Client: The target is Regulator of G-protein signaling 8.

Target sequence: MITTQKRHSMERRSRGQTEFSEENLEFWLACEEFKKIRSTTKLAAKAHRIFEEFIDVQAPREVNLDFQTREATRRNLEEPSPSCFDQAQGKIHSLMEKDSYPRFLRSKIYTDLLSQTQRRLS

Starting minibinder: SHAVLYALLDELEAAARAKSSEQIKEAKKKLVDEVSNFSEANRRRAIVLIMTIMYYEKGGPELQKQIRGDLLRLVPVIREQIAADEANQ

Backbone model:
């Protein structure tokens, strides 16, 4: 009984957490910034930081990537280039596009923004 | 300073009023290009705008009409938040 309830709850949270989550857009934006880096040394350092923050297993801001994409990205870090996150970034962009606009309007990032103004005004 | 975000908010507002998908997409591109330069608070505000526009770009005519209206409501809210931040500095 507990295992069945926990499984259903995990499925709902996983689906809700992985689409248009704040981490997904932050990762996507980090990849956009990454592509602007000119220095080979700074590019390599930033690539490892993005991987550790968003992609690696148990990353503190982990985005939902399949195993194949995660491992392909890990291999790219052996010789970092401006394109090393392109596959992962595309997958995350697709996940963001699959969520619905009504769900986004109920998301924490959207509702928090609206709550800020109301609290300050009242 | 907040000058860049104010200018992008003005651009986005004008684009939504003009019902110009091309101008809305251009405003998103500029937001994306500038987001790394924003404060933490303004980054979050820009993220909400960028996400809203991503839905606009994917949507059909009915959703696009709704989102243009939503953008026109969001812009003044964000402008007011920036002004409040300035008053506290």
């Amino acid at each position: 009984m507990i295992t069945t309830q926990k499984r259903h709850s995990m499925e709902r949270r996983s689906r809700g957490q992985t689409e248009f989550s704040e981490e997904n857009l932050e990762f996507w934006l980090a990849c956009e910034e990454f592509k602007k880096i000119r220095s080979t040394t700074k590019l390599a350092a930033k690539a490892h930081r993005i991987f550790e923050e968003f992609i690696d297993v148990q990353a503190p801001r982990e985005v939902n990537l399949d195993f194949q994409t995660r491992e392909a990205t890990r291999r790219n870090l052996e010789e970092p280039s401006p394109s090393c996150f392109d596959q992962a970034q595309g997958k995350i962009h697709s996940l963001m596009e699959k969520d619905s606009y009504p769900r986004f309007l109920r998301s924490k990032i959207y509702t928090d923004l609206l709550s800020q103004t109301q609290r300050r005004l009242s | 300073s907040h000058a860049v975000l104010y200018a992008l908010l003005d651009e986005l507002e004008a684009a939504a009023r003009a019902k110009s998908s091309e101008q809305i997409k251009e405003a998103k591109k500029k937001l994306v290009d500038e987001v790394s330069n924003f404060s933490e608070a303004n980054r979050r505000r820009a993220i909400v705008l960028i996400m809203t526009i991503m839905y606009y770009e994917k949507g059909g005519p009915e959703l696009q009409k709704q989102i243009r209206g939503d953008l026109l409501r969001l812009v003044p809210v964000i402008r007011e938040q920036i002004a409040a931040d300035e008053a506290n500095q």

Consultant: Every structure and binding effect here comes from computation, not experiment.

Client: What do the binder mutations aspartate 70 to isoleucine and leucine 74 to tyrosine do to binding?

Consultant: They greatly weaken predicted binding, so the starting design stays. Ile70 still touches target Tyr101 but loses aspartate's hydrogen bond, while Tyr74 gains one to target Tyr110. Binder Arg45 and Ile78 also lose contact with target Leu113. Either mutation could be responsible.

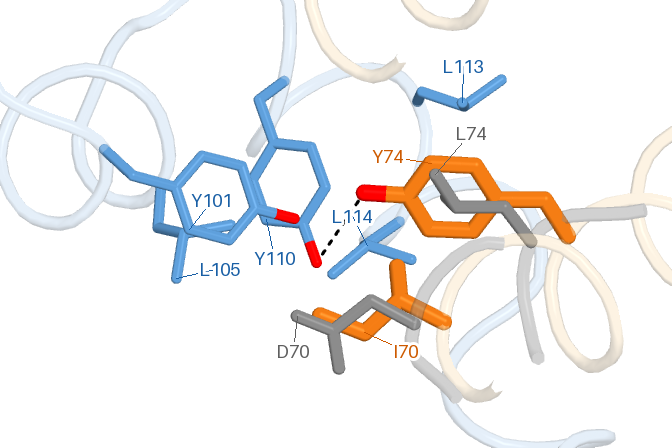
Aspartate 70 to isoleucine and leucine 74 to tyrosine, with old side chains gray, new ones orange, and target residues, including Tyr101 and Tyr110, blue. Dashes in these pictures mark polar contacts in a single prediction; the description keeps to bonds found in a majority of the models.

Client: Are lysine 28 to phenylalanine and methionine 54 to phenylalanine bad news?

Consultant: No, they're good news for predicted binding, and both carry forward. Met54 lies against target Leu25 and Trp28, whereas Phe54 reaches His93, Met96 and Glu97, a patch that may suit a broad ring. Position 28 has no lasting target contact before or after, but its contribution can't be excluded.

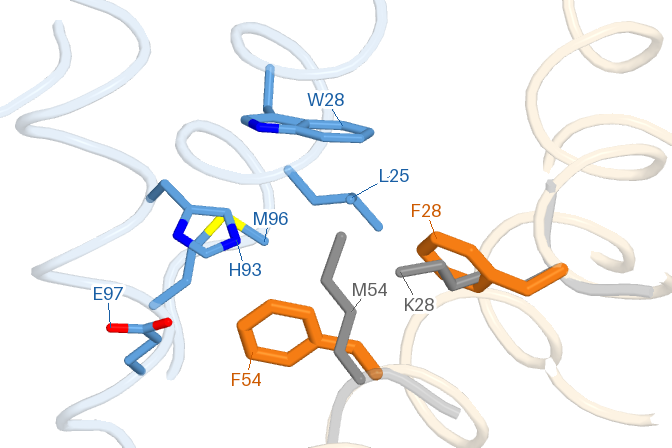
Lysine 28 and methionine 54 to phenylalanine, with target Trp28, His93, Met96 and Glu97.

Client: Any penalty from adding valine 35 to tryptophan and arginine 44 to methionine?

Consultant: None predicted, and no bonus, so neither is kept. Trp35 and Met44 turn glancing contacts with target Leu29 and Ile109 into closer packing. Binder Arg43 loses its salt bridge to target Glu26, perhaps offsetting that.

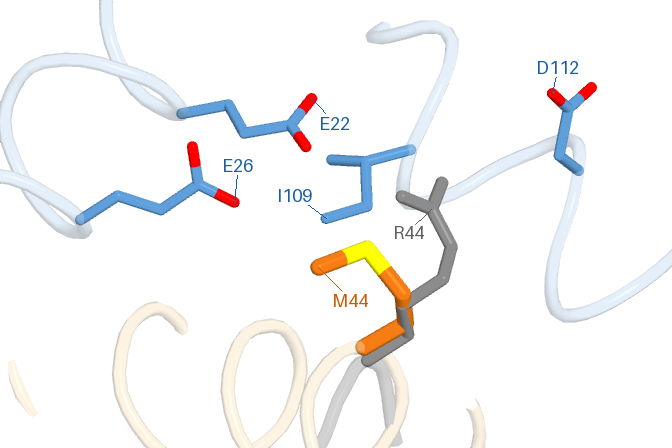
Arginine 44 to methionine, with target Glu22 and Ile109.

Client: With phenylalanine 54 to glutamate and leucine 63 to tyrosine, would binding get stronger?

Consultant: No, it is expected to weaken sharply. Glu54 hydrogen-bonds to target His93 but gives up the ring's packing, while Tyr63 meets target Tyr101 as leucine does. The lost packing is a plausible cause, though the pairing leaves that uncertain.

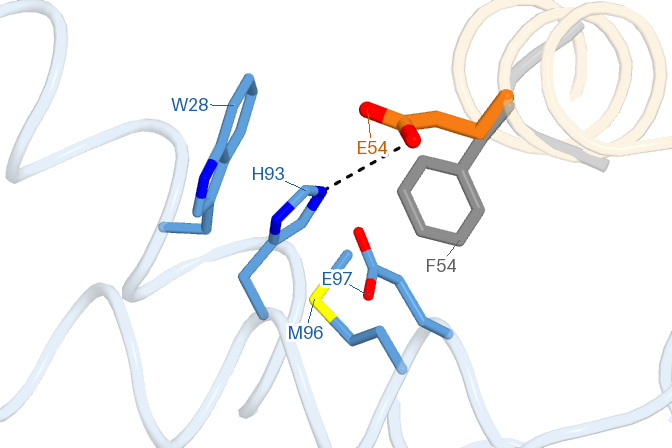
Phenylalanine 54 to glutamate, with target His93, Met96 and Glu97.

Client: Is valine 77 to glycine better, worse or a tie?

Consultant: A predicted tie, so valine stays. Without a side chain, Gly77 only grazes target Thr117, suggesting that valine's closer contact contributes little.

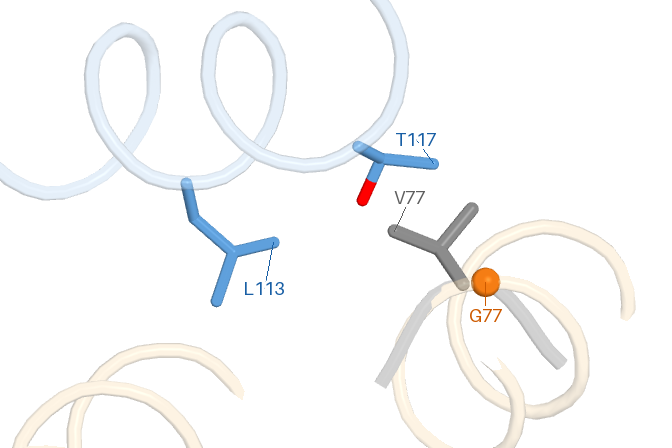
Valine 77 to glycine, with target Leu113 and Thr117.

Client: Is binding enhanced by arginine 43 to asparagine with isoleucine 67 to leucine?

Consultant: No, modelled binding is diminished. Short, neutral Asn43 cannot keep the salt bridge to target Glu26, while Leu67 preserves contact with target Tyr101. That bridge also disappears in an earlier candidate that ties, so it may not be the whole explanation.

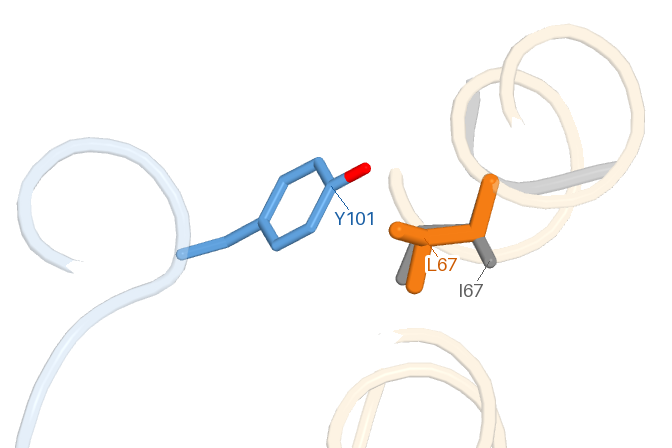
Isoleucine 67 to leucine, with target Tyr101.

Client: What does isoleucine 47 to lysine do?

Consultant: It strengthens predicted binding and joins the best design so far. On the binder's third helix, Lys47 retains isoleucine's packing against target Leu25, Leu29 and Ile109 and adds salt bridges to Glu22 and Glu26. Its hydrocarbon stem and charged tip appear to suit a greasy patch with an acidic rim.

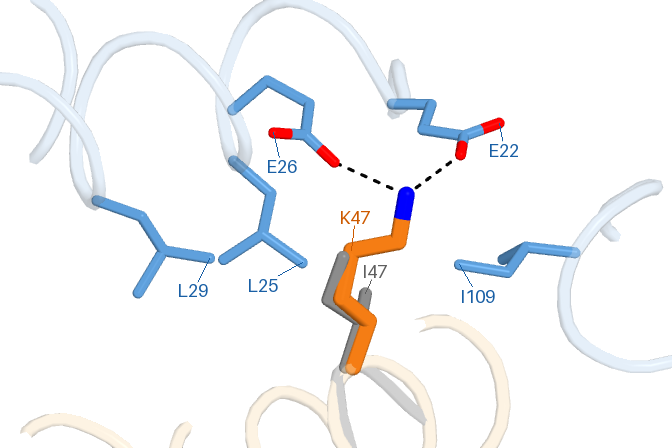
Isoleucine 47 to lysine, with target Glu22, Leu25, Glu26, Leu29 and Ile109.

Client: Is alanine 27 to valine with tyrosine 55 to histidine bad news?

Consultant: No, the prediction improves, and both are kept. The smaller His55 ring touches the same target residues as tyrosine: Asp99, Ser100, Tyr101 and Phe104. Neither residue at binder position 27 holds a target contact, so the contacts don't explain the gain.

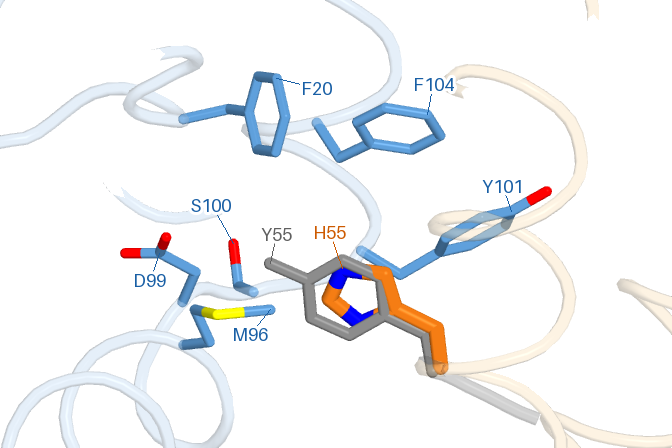
Tyrosine 55 to histidine, with target Asp99, Ser100, Tyr101 and Phe104.

Client: Any penalty from valine 48 to lysine with aspartate 70 to isoleucine?

Consultant: Yes, a large predicted penalty. Val48 nestles against target Ile109, Tyr110 and Leu113; Lys48 leaves that patch, and the binder shifts. Ile70 trades the hydrogen bond to target Tyr101 for contact with Leu105. The hydrophobic patch probably disfavors a charge, but both mutations may hurt.

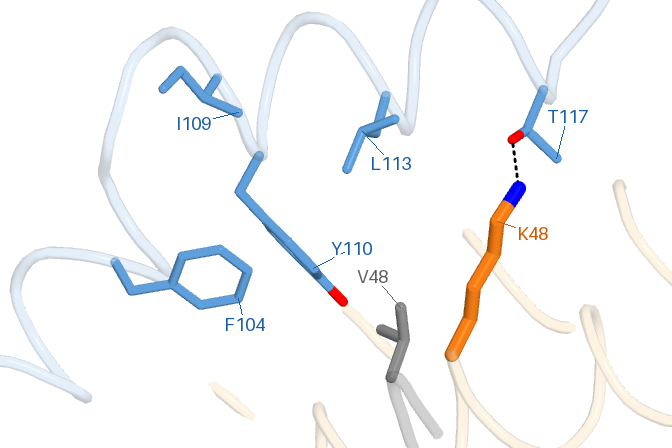
Valine 48 to lysine, with target Ile109, Tyr110 and Leu113.

Client: Would arginine 45 to lysine and alanine 84 to methionine make binding stronger?

Consultant: No, computed binding stays about the same, and neither is adopted. Lys45 rests on target Leu113 as arginine does, and Met84, despite its length, only brushes target Arg120, like alanine.

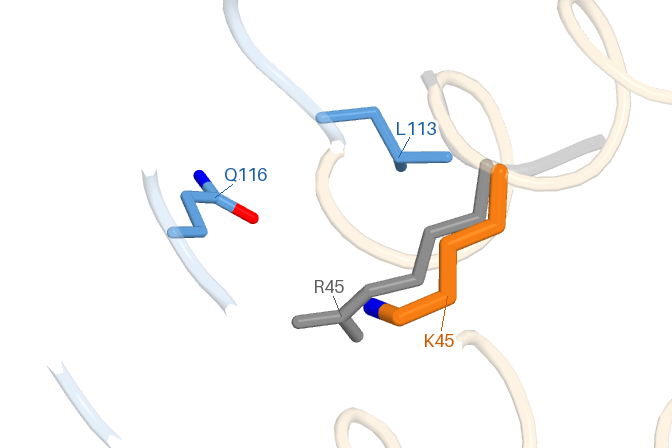
Arginine 45 to lysine, with target Leu113 and Gln116.

Client: Better, worse or tie for valine 35 to leucine with lysine 47 to leucine?

Consultant: Far worse, by prediction. Leu35 still meets target Leu29, but uncharged Leu47 forfeits both salt bridges and some packing. Binder Val32 also loses target Trp28 and Glu32. Removing the charge likely matters, though this candidate doesn't isolate it.

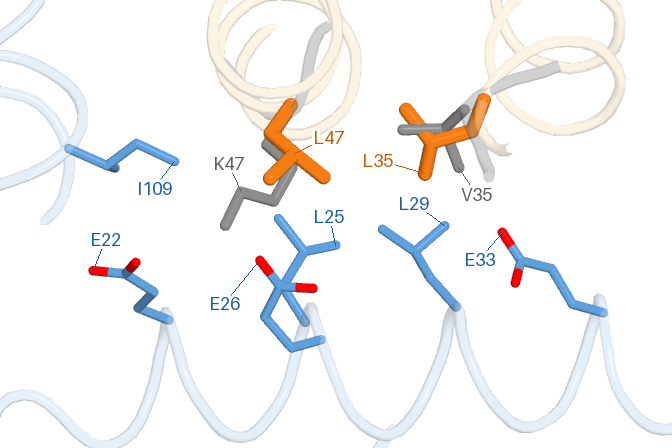
Valine 35 and lysine 47 to leucine, with target Glu22, Glu26 and Leu29.

Client: Do serine 36 to asparagine and arginine 45 to serine enhance binding?

Consultant: No, predicted binding is essentially unaltered, so neither carries forward. Their respective contacts with target Glu33 and Leu113 become faint, suggesting both are peripheral.

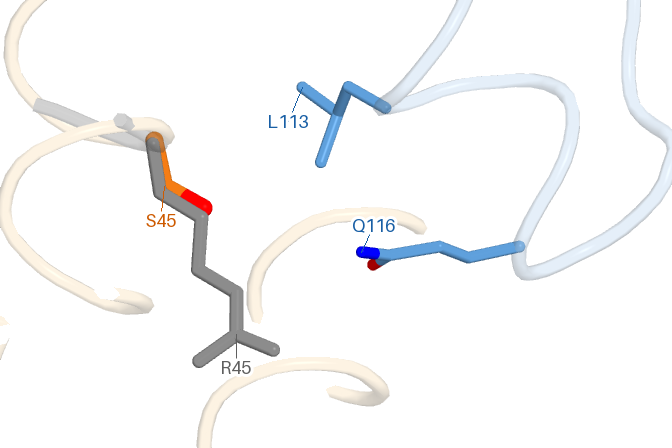
Arginine 45 to serine, with target Leu113 and Gln116.

Client: What do lysine 47 to phenylalanine and phenylalanine 54 to alanine do?

Consultant: They weaken modelled binding severely. Phe47 retains lysine's packing without its salt bridges, and little Ala54 no longer reaches target His93, Met96 or Glu97. Binder Phe28, which touches target Trp28 in the best design so far, loses that contact too. These losses can't be weighed separately.

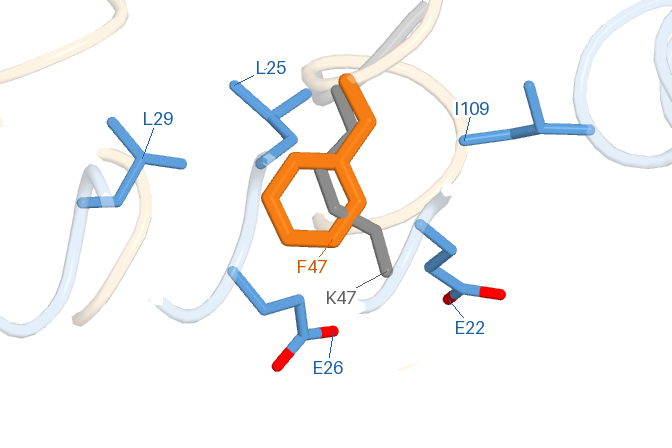
Lysine 47 to phenylalanine, with target Glu22, Leu25, Glu26 and Leu29.

Client: Is valine 48 to glutamate bad news?

Consultant: Yes, very bad news for predicted binding. Glu48 stays against target Ile109, Tyr110 and Leu113 and even hydrogen-bonds to Tyr110's backbone, but binder Arg45, Lys47 and Leu74 lose packing. Burying a charge probably costs more than the bond repays, which also fits the Lys48 candidate.

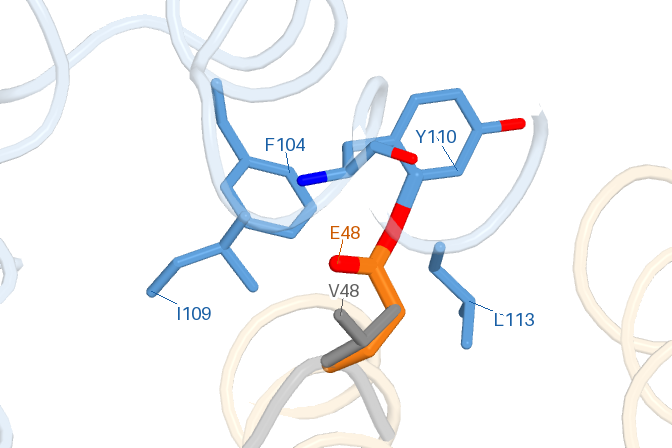
Valine 48 to glutamate, with target Ile109, Tyr110 and Leu113.

Client: Any penalty from arginine 73 to glutamate and glutamate 80 to alanine?

Consultant: None computed, and no bonus, so neither is kept. Position 73 doesn't engage the target either way. Ala80 loses glutamate's packing and salt bridge with target Arg120, which seem dispensable.

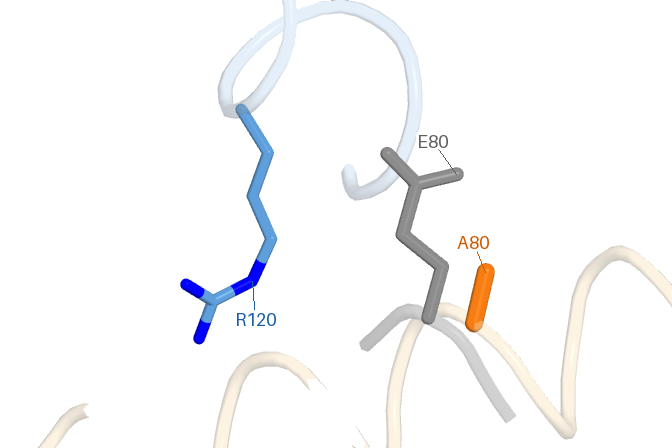
Glutamate 80 to alanine, with target Arg120.

Client: If the binder carries arginine 45 to leucine and lysine 47 to tryptophan, does binding get stronger?

Consultant: No, it is predicted to weaken. Trp47 covers lysine's patch but cannot form salt bridges to target Glu22 and Glu26, and Leu45 has little of arginine's contact with target Leu113. Binder Arg44 picks up a bridge to Glu22, perhaps softening the loss, though binder Arg43 loses its own.

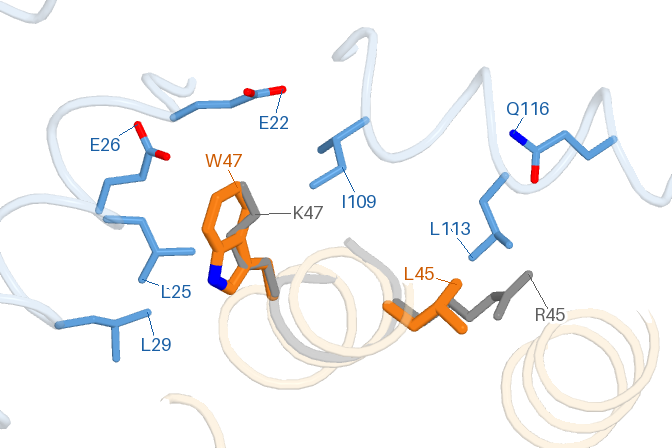
Arginine 45 to leucine and lysine 47 to tryptophan, with target Glu22, Glu26 and Leu113.

Client: Is leucine 74 to lysine better, worse or a tie?

Consultant: A tie in predicted binding, so leucine stays. Lys74 still leans on target Tyr110, presumably using its hydrocarbon stem in leucine's place.

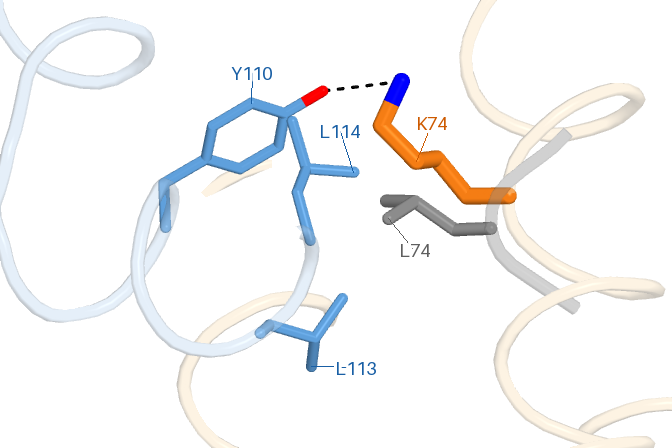
Leucine 74 to lysine, with target Tyr110, Leu113 and Leu114.

Client: Which design is best overall?

Consultant: The one combining alanine 27 to valine, lysine 28 to phenylalanine, isoleucine 47 to lysine, methionine 54 to phenylalanine and tyrosine 55 to histidine. Its predicted binding is far better than the starting design's, and its interface is modelled with confidence.

Its sequence: SHAVLYALLDELEAAARAKSSEQIKEVFKKLVDEVSNFSEANRRRAKVLIMTIFHYEKGGPELQKQIRGDLLRLVPVIREQIAADEANQ

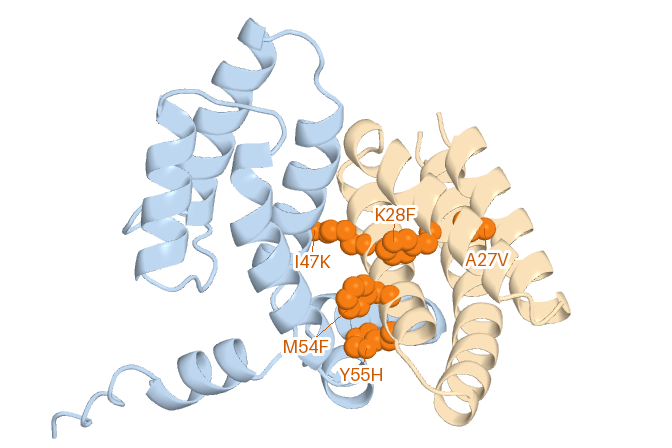
The whole final complex, with the target pale blue, the binder pale orange and the mutated side chains as orange spheres.

Client: What does this target want from a binder?

Consultant: The predictions favor an interface centered on the binder's third helix. The clearest preferences are lysine at 47, lying across target Leu25, Leu29 and Ile109 while pairing with Glu22 and Glu26, and a compact nonpolar residue like valine at 48, against target Ile109, Tyr110 and Leu113.

Less certainly, since the evidence comes from paired mutations, they favor phenylalanine at 54 beside target His93 and Met96, histidine at 55 beside target Tyr101 and Phe104, and aspartate at 70 to hydrogen-bond with target Tyr101. Binder Met51 also fills a hydrophobic patch, though no candidate varies it.

Binder positions 36, 45, 73, 77, 80 and 84 appear more forgiving. The predictions argue against putting a charge at 48, removing the charge at 47, stripping the ring from 54 or placing isoleucine at 70, even when the candidate gains a hydrogen bond.